The starting design was an 88-residue helical minibinder, modelled against a cupin domain protein from Burkholderiales. Its second and third helices lay across the target's strands and adjoining loops. All structures and binding outcomes described here were estimated by computation, and none was measured.

Target sequence: MTPEYKIQFEQMEWVEVGDGMRFKRFQQDELQLRLVEWDKAMVHPNWCLKGHIGYMVEGEVEIDIAGKVFNYKKGDVFVLPDGEAHKHRPKVLTEKAQFFAVEKVS

Starting design: QHLSPEELIEKMRQVLQLLVQLVQQGGGHSEEIKLLARQFMRLMAMLAEVAADNPEVQRYAQEMFDQFFEILAERAERRQRRRRRKKQ

In silico complex, binder last:
Amino acid sequence: MTPEYKIQFEQMEWVEVGDGMRFKRFQQDELQLRLVEWDKAMVHPNWCLKGHIGYMVEGEVEIDIAGKVFNYKKGDVFVLPDGEAHKHRPKVLTEKAQFFAVEKVS
Amino acid sequence: QHLSPEELIEKMRQVLQLLVQLVQQGGGHSEEIKLLARQFMRLMAMLAEVAADNPEVQRYAQEMFDQFFEILAERAERRQRRRRRKKQ
Repeated sequence: MTPEYKIQFEQMEWVEVGDGMRFKRFQQDELQLRLVEWDKAMVHPNWCLKGHIGYMVEGEVEIDIAGKVFNYKKGDVFVLPDGEAHKHRPKVLTEKAQFFAVEKVS
Repeated sequence: QHLSPEELIEKMRQVLQLLVQLVQQGGGHSEEIKLLARQFMRLMAMLAEVAADNPEVQRYAQEMFDQFFEILAERAERRQRRRRRKKQ
């Protein structure tokens, strides 16, 4: 099976989650790629336990990682391993924030 | 005034069940799906408030959120496949 070498997010529809969150997803094998957009109304309800490696495309966020807070803005990369030791919750500081992320499906 | 974690989880299950039904019916239902997605996120926020320090509840909430995310993502992928077939 020939993999996709080029993914054009611009040709995908946004998945509207509501409450200030929408995303686009492409899954190939064990990885998924996401383009995620939050606005300031986004309320992140729970700790996320899933690992992500991501790149800030736009805006500014804080990420609480197991009780320690880090700031990320356009151009920054976040590296979050799987598991409760690295649980995290974001907070959007600008009117909009967007990031690209890669994560394992399982 | 306060819903228990168990009551919130049951309401969230009901919302997921309705979302699955609407997505399986295919085409349309965009407004209903948006409303249910908002309701799910609101319930998630309430659960986080009442059970923030309970690791078991937080793990279960993550599992439900993963199911919710997958339902919405699969719907979007089906719609994209239908557009590709229509274009051909």

From the binder's second helix, Met41, Met44 and Ala48 rested on the target's loop around Pro45. The third helix ran from the target's Trp47 and Leu49, across a nonpolar patch formed by Val15, Val17 and Phe23, to charged partners: binder Glu70 and Glu77 paired with target Arg25, and binder Arg83 with target Glu13. Each mutant was made from the best design so far and compared with it.

## Mutant 1: positions 58 and 62

With histidine in place of Gln58 and serine in place of Gln62, the complex showed improved predicted binding. Both positions lay in the binder's third helix. His58 kept the glutamine's contact with target Trp47, reached Leu49 and hydrogen-bonded to Glu84, as suits a ring that can both pack and donate a hydrogen bond. Ser62 rested against target Leu49, whose backbone Gln62 had hydrogen-bonded, and binder Phe65 gained contact with target His44. The mutations could not be credited separately, and both were carried forward.

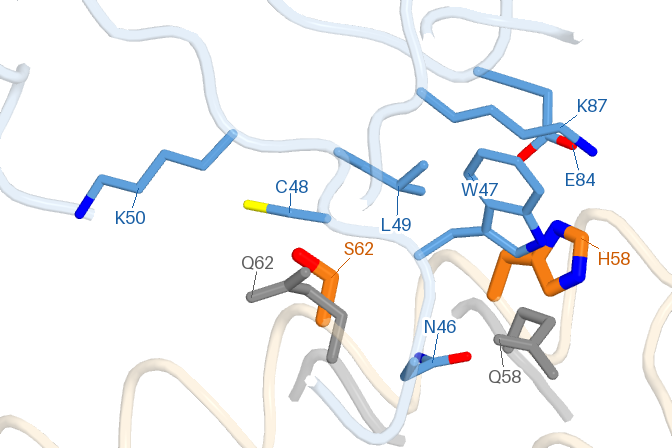
His58 and Ser62 near target Trp47, Leu49 and Glu84, with old side chains in gray, new ones in orange and target residues in blue. These views use one predicted model apiece and draw its polar contacts as dashes; the text counts only contacts that most of the models share.

## Mutant 2: position 72

The mutant with alanine in place of Leu72 was predicted to bind far more weakly. From the third helix, leucine had covered the target's Val15 and Val17; with alanine, no reliable bound arrangement emerged. A methyl group was probably too short to bury these nonpolar strand residues. Leucine stayed.

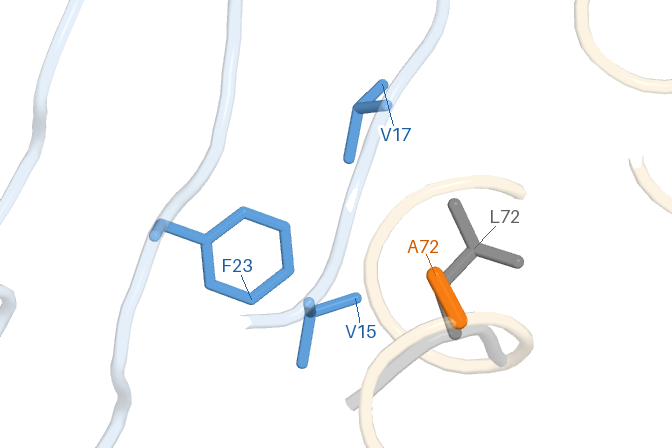
Alanine in place of Leu72, with target Val15, Val17 and Phe23.

## Mutant 3: positions 24, 66 and 69

According to the prediction, aspartate in place of Gln24, glutamate in place of Asp66 and glutamate in place of Phe69 made the binder better at holding the target. Phe69 had lain against target Val17 and Phe23. Glu69 kept the Phe23 contact and formed a salt bridge with Arg34, suggesting that the edge of this nonpolar patch suited a carbon stem with a charged tip. Position 66 moved from target Ser106 to Lys50, while position 24, in the first helix, made no lasting contact. All three mutations were kept, their separate contributions unresolved.

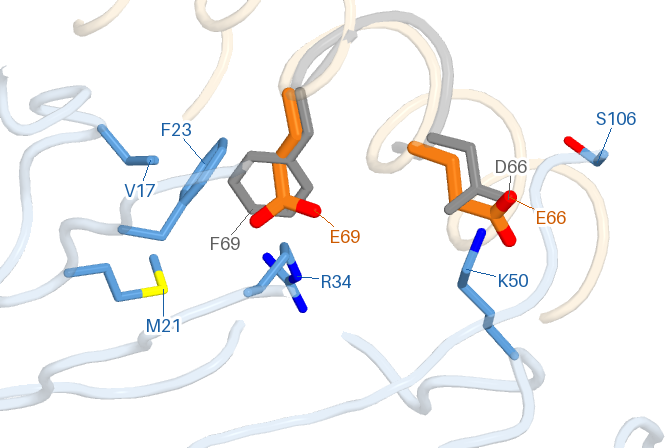
Glu66 and Glu69 with target Val17, Phe23, Arg34, Lys50 and Ser106.

## Mutant 4: positions 77, 80 and 83

Lysine in place of Glu77, arginine in place of Gln80 and glutamine in place of Arg83 left the predicted hold on the target much looser. Along this end of the third helix, position 77 lost its salt bridge to target Arg25, and position 80 gave up a hydrogen bond to the target's Gln11 backbone, merely grazing Met12. The salt bridge from position 83 to target Glu13 became a hydrogen bond. Binder Ser62 also lost a hydrogen bond it had by then formed to the target's Leu49 backbone. Poorer charge matching was a plausible cause, and the set was discarded.

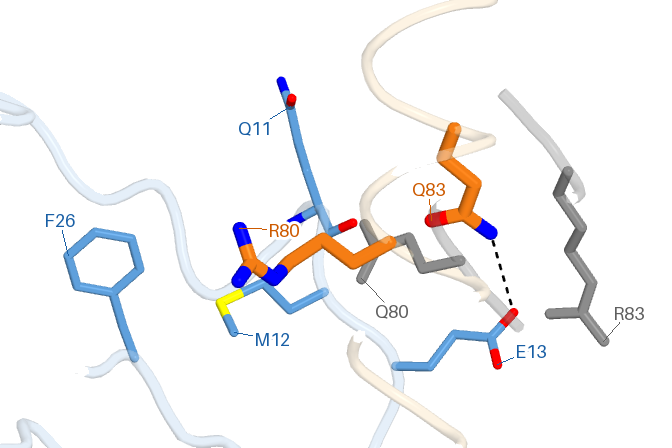
Arg80 and Gln83 near target Gln11, Met12 and Glu13.

## Mutant 5: position 52

Computationally, the binder carrying leucine in place of Ala52 bound much less favorably. The alanine, in the loop between the second and third helices, had only brushed target Trp47, yet the mutant had no dependable placement on the target. The contacts did not explain so large an effect. Alanine was retained.

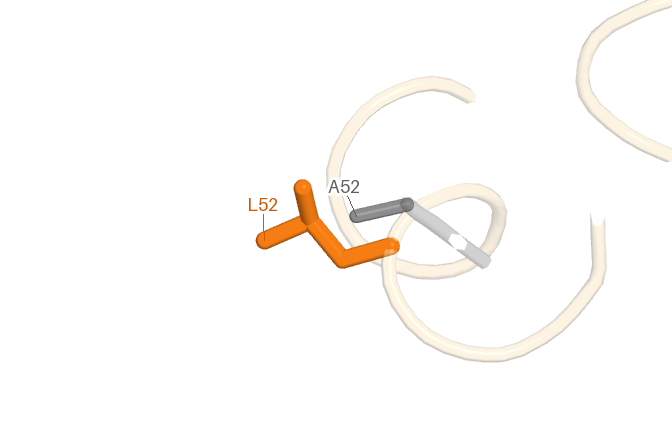
Leucine in place of Ala52, laid onto the earlier design's pose, with no target residue close enough to draw.

## Mutant 6: position 73

Following the introduction of serine in place of Ala73, predicted binding was impaired. Alanine had fitted against target Phe23 and Arg25, whereas serine touched only Arg25. Elsewhere, binder Leu72 gained contact with target Val15, and binder Phe65 left target His44. A hydroxyl group probably suited the aromatic surface less well than a plain methyl, and the mutation was dropped.

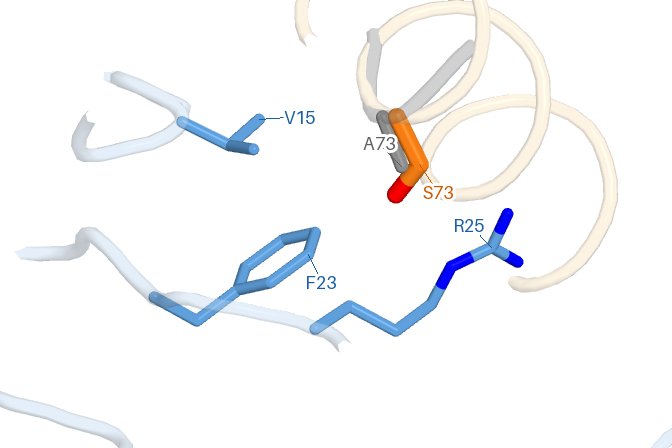
Serine in place of Ala73, with target Val15, Phe23 and Arg25.

## Mutant 7: position 44

The mutant with alanine in place of Met44 had improved predicted binding. From the second helix, methionine had touched target Pro45 and Asn46; alanine touched only Pro45. No new contact accounted for the gain, although a small, helix-favoring residue may have let the target's loop settle more easily against the binder. This mutant became the best design so far.

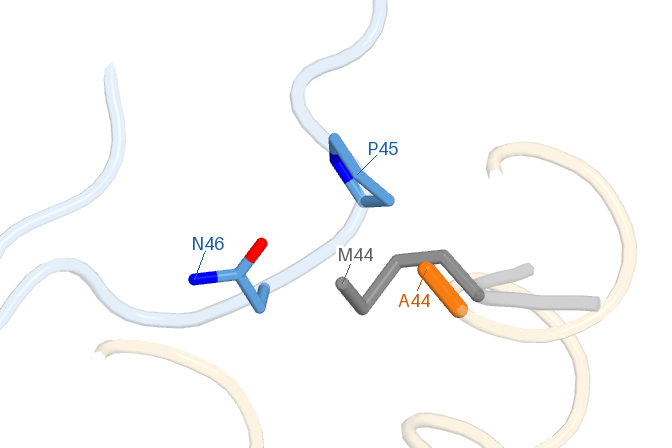
Alanine in place of Met44, beside target Pro45 and Asn46.

## Mutant 8: positions 68 and 70

In the prediction, histidine in place of Phe68 and aspartate in place of Glu70 made the binder far worse at holding the target. Phe68 had rested on target Val17, and Glu70 had paired with target Arg25. The mutant could not be positioned with confidence. Either a more polar ring against the valine or a shorter reach toward the arginine could have been responsible. Neither mutation was kept.

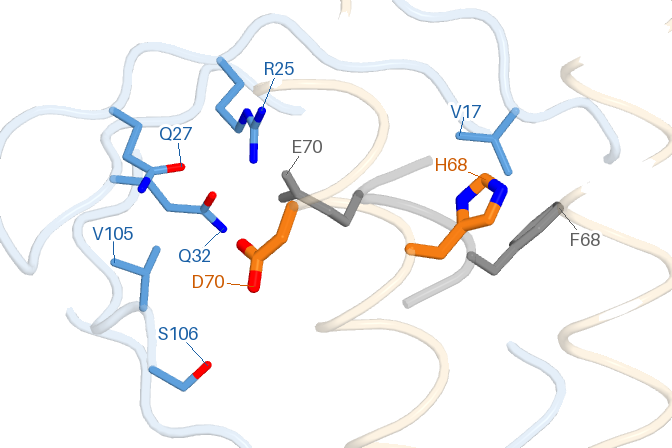
His68 and Asp70, laid onto the earlier design's pose, with target residues including Val17, Arg25 and Gln27.

## Mutant 9: positions 61 and 66

Isoleucine in place of Ala61 and tyrosine in place of Glu66 greatly loosened the modelled hold. Both third-helix positions kept their target partners, Asn46 and Lys50 respectively, but their surroundings shifted. Binder Pro55 and His58 lost target Glu84, and Ser62 lost its hydrogen bond to target Leu49. New contacts from the binder's His58 backbone to target Asn46, and from binder Arg59 to Leu49, evidently did not compensate. The added bulk may have displaced this end of the helix, and the pair was rejected.

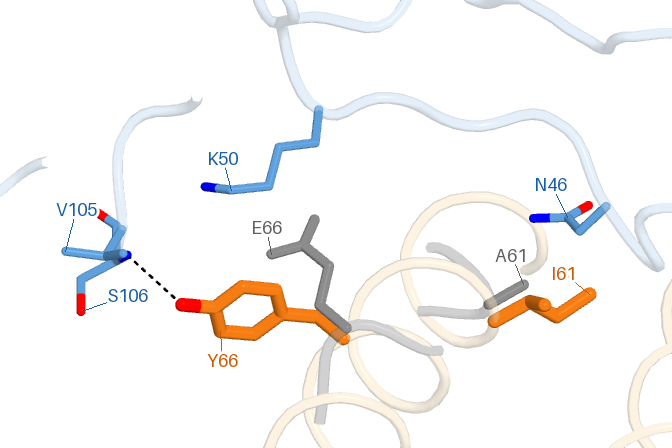
Ile61 and Tyr66 with target residues including Asn46 and Lys50.

## Mutant 10: positions 11 and 52

The binder carrying glutamate in place of Lys11 and glutamate in place of Ala52 was computed to bind comparably to the best design so far. Neither the first-helix position nor the loop position held a steady contact before or after, though binder Phe68 slipped off target Val17. Since glutamate was tolerated at 52, size alone seemed not to explain the earlier leucine result. The mutations were not adopted.

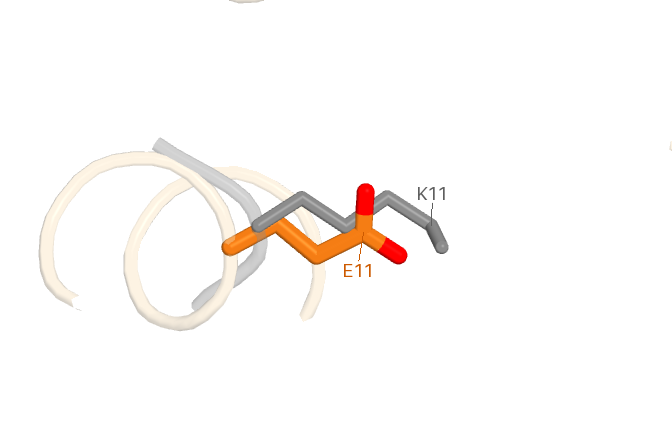
Glutamate in place of Lys11, with no target residue close enough to draw.

## Mutant 11: positions 45 and 76

With methionine in place of Ala45 and valine in place of Ala76, the complex showed impaired predicted binding. The alanines had only skimmed target Pro45 and Val15. Met45, in the second helix, now lay against target Val43 and Pro45, and Val76, in the third, against Glu13 and Val15. Binder Arg79 gained a salt bridge to target Glu13, while Glu70 lost its bridge to target Arg25. The larger side chains may have added contact at the expense of overall fit. Both alanines stayed.

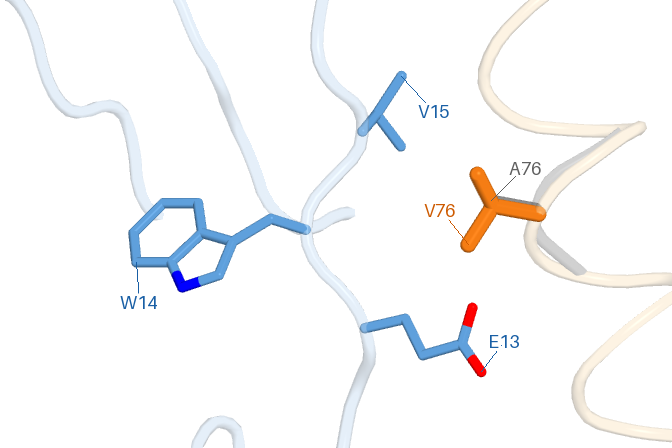
Valine in place of Ala76, with target Glu13, Trp14 and Val15.

## Mutant 12: positions 59 and 73

The mutant with glutamate in place of Arg59 and aspartate in place of Ala73 was severely impaired in predicted binding. No credible bound arrangement was found. Arg59 had scarcely met target Leu49, whereas Ala73 had sat against target Phe23 and Arg25. Burying a carboxylate beside the aromatic ring seemed the likelier cause, in line with the serine result, but this was not isolated. Both mutations were discarded.

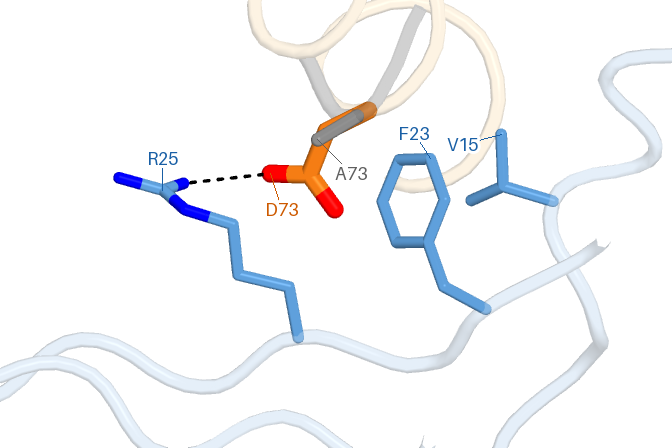
Aspartate in place of Ala73, with target Val15, Phe23 and Arg25.

## Mutant 13: position 68

According to the prediction, histidine in place of Phe68, this time alone, made the binder much worse at holding the target. The contact with target Val17 again gave way to an uncertain placement, so histidine was sufficient to cause a loss like that of mutant 8. The site appeared to need a nonpolar ring, perhaps partly for the binder's own packing, since mutant 10 had shed the Val17 contact without penalty. Phenylalanine remained.

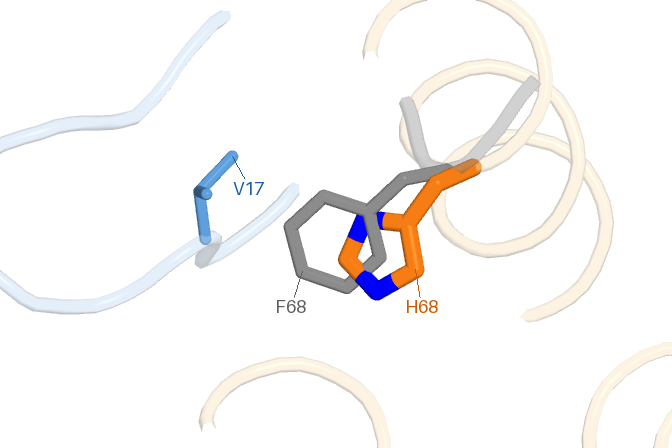
Histidine in place of Phe68, laid onto the earlier design's pose, beside target Val17.

## Mutant 14: positions 41 and 83

Asparagine in place of Met41 and glutamine in place of Arg83 left the predicted hold far looser. Met41 had reached from the second helix to target Asp19, Met21 and Pro45, and Arg83 had paired with target Glu13. The mutant had no reliable bound position. A short amide was probably a poor substitute for methionine's flexible nonpolar chain, but Gln83 had also appeared in mutant 4 and could have shared the blame. Neither was carried forward.

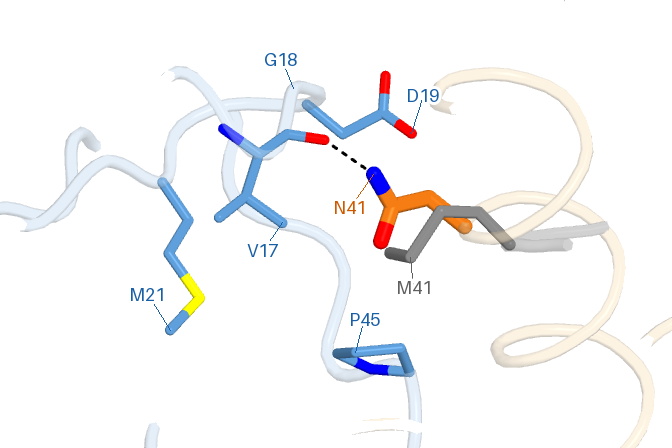
Asparagine in place of Met41, with target Val17, Asp19, Met21 and Pro45.

## Mutant 15: positions 70 and 77

Computationally, the binder with asparagine in place of Glu70 and glutamine in place of Glu77 bound about as well as the best design so far. The glutamates had formed salt bridges with target Arg25. Asn70 hydrogen-bonded to it instead, and Gln77 hardly reached it, while binder Glu66 gained a salt bridge to target Lys50. Neutral polar groups apparently sufficed around Arg25, perhaps helped by that new pairing. The glutamates were retained.

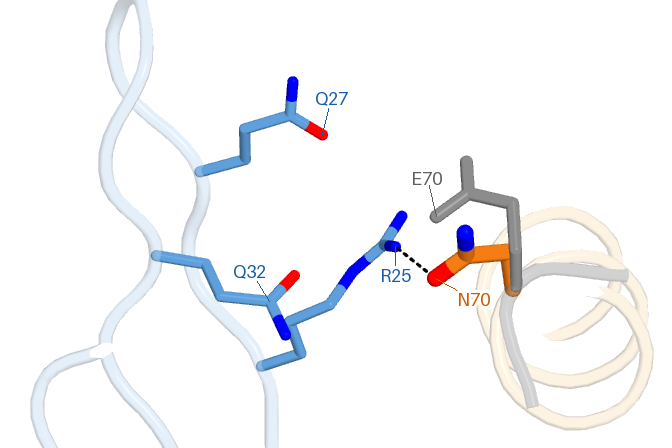
Asparagine in place of Glu70, with target Arg25, Gln27 and Gln32.

## Mutant 16: position 33

With phenylalanine in place of Ile33, predicted binding was essentially unchanged. Neither side chain at this second-helix position made lasting contact with the target, which probably accounted for the tolerance. Binder Phe68 again lost touch with target Val17 at no evident cost. The mutation was not adopted.

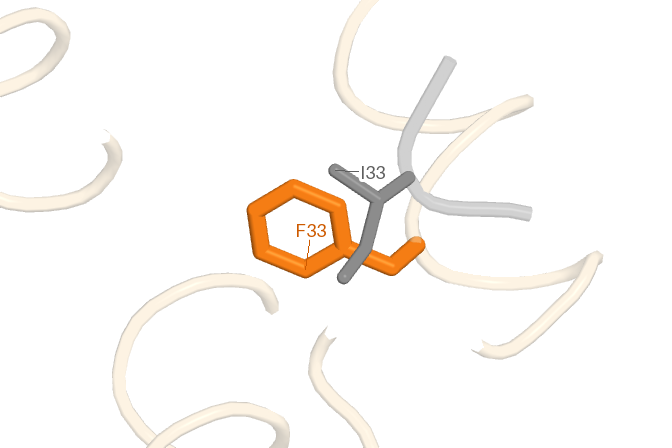
Phenylalanine in place of Ile33, with no target residue close enough to draw.

## Mutant 17: positions 45, 71 and 73

The mutant with methionine in place of Ala45, leucine in place of Ile71 and phenylalanine in place of Ala73 was expected to bind far more weakly. Met45 again reached target Val43 and Pro45, position 71 stayed clear of the target, and Phe73 kept alanine's partners, target Phe23 and Arg25. Although binder Phe65 gained target Asn46, binder Met41, Ala61 and Glu66 lost target Asp19, Asn46 and Lys50 respectively. Bulk at 73, 45 or both may have wedged the surfaces apart. The set was rejected.

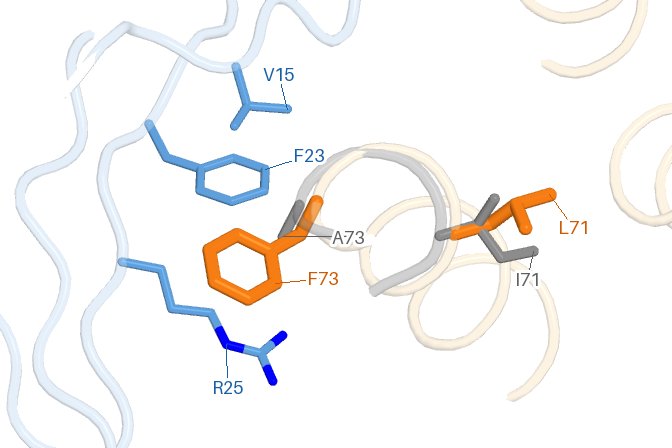
Leu71 and Phe73 with target Val15, Phe23 and Arg25.

## Mutant 18: positions 4, 6 and 66

In the prediction, threonine in place of Ser4, aspartate in place of Glu6 and aspartate in place of Glu66 made the binder no better or worse at holding the target. Positions 4 and 6, near the binder's amino terminus, stayed out of the interface. The shorter Asp66 only grazed target Lys50, on which glutamate had rested, suggesting that position 66 had contributed little to the gain in mutant 3. The best design so far stood.

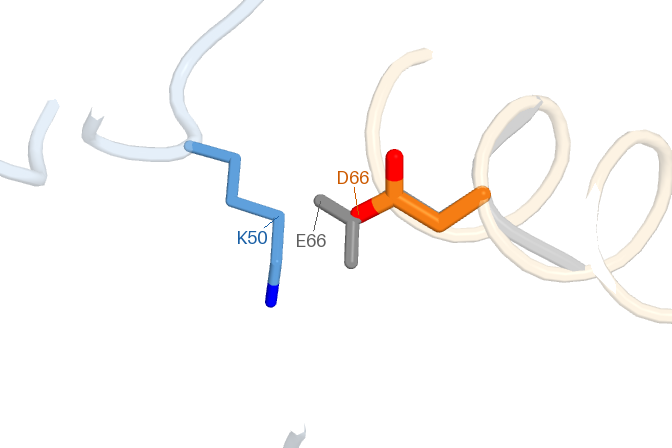
Aspartate in place of Glu66, beside target Lys50.

## Mutant 19: positions 69 and 74

Serine in place of Glu69 and methionine in place of Glu74 left the modelled hold looser. Ser69 still touched target Phe23 but lost the salt bridge to Arg34, and binder Phe65 lost target Pro45. Position 74 remained at the fringe of target Arg25. The missing charge pair was the likeliest explanation, though the mutations were not tested apart. Neither was kept.

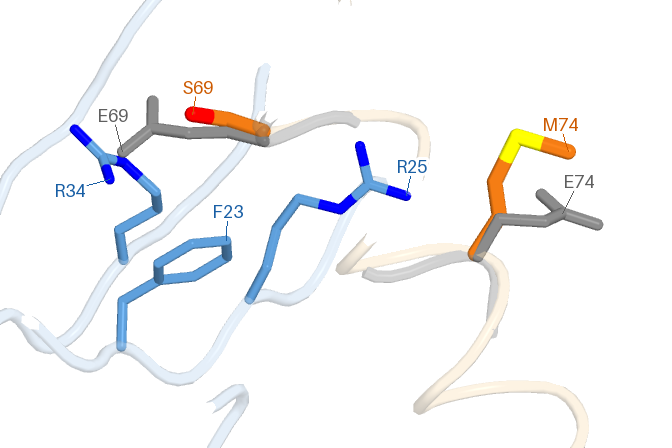
Ser69 and Met74 with target Phe23, Arg25 and Arg34.

## What the target favored

The best design overall was mutant 7, predicted to bind far better than the start, with a confidently modelled interface. It carried Asp24, Ala44, His58, Ser62, Glu66 and Glu69.

Final design: QHLSPEELIEKMRQVLQLLVQLVDQGGGHSEEIKLLARQFMRLAAMLAEVAADNPEVHRYASEMFEQFEEILAERAERRQRRRRRKKQ

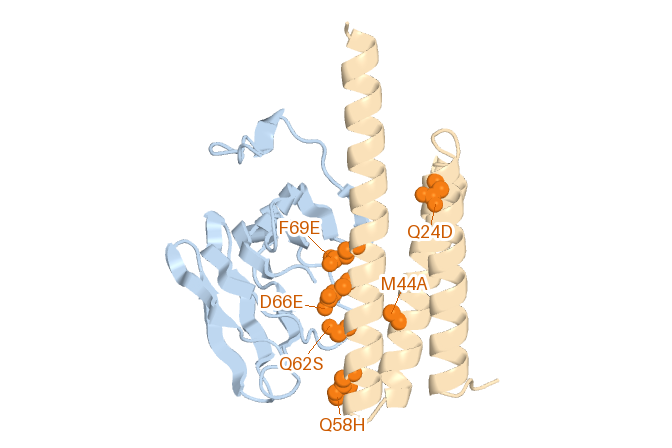
The final complex, with the target in pale blue, the binder in pale orange and side chains that differ from the start as orange spheres.

The predictions favored a nonpolar center, with binder Phe68 and Leu72 over target Val17; single mutations gave the clearest evidence for these positions. Binder Met41 and Phe65 extended that surface over target Met21 and Pro45, though neither was tested alone. Small nonpolar residues were preferred at binder position 73, against target Phe23 and Arg25, and at 44, against Pro45.

Around this center, the favored design used matched polar groups: binder His58 at target Trp47 and Glu84, Ser62 at the Leu49 backbone, Glu69 at Arg34, Gln80 at the Gln11 backbone and Arg83 at Glu13. The evidence for these came from combined mutations. Binder positions 70 and 77 accepted acids or neutral amides near target Arg25, and position 66 accepted either acid.

The predictions argued against shortening Leu72, adding polarity at 68 or 73, and placing leucine at 52. Less directly, they disfavored extra bulk at 45, 61, 66, 73 and 76, and positive charge at 77.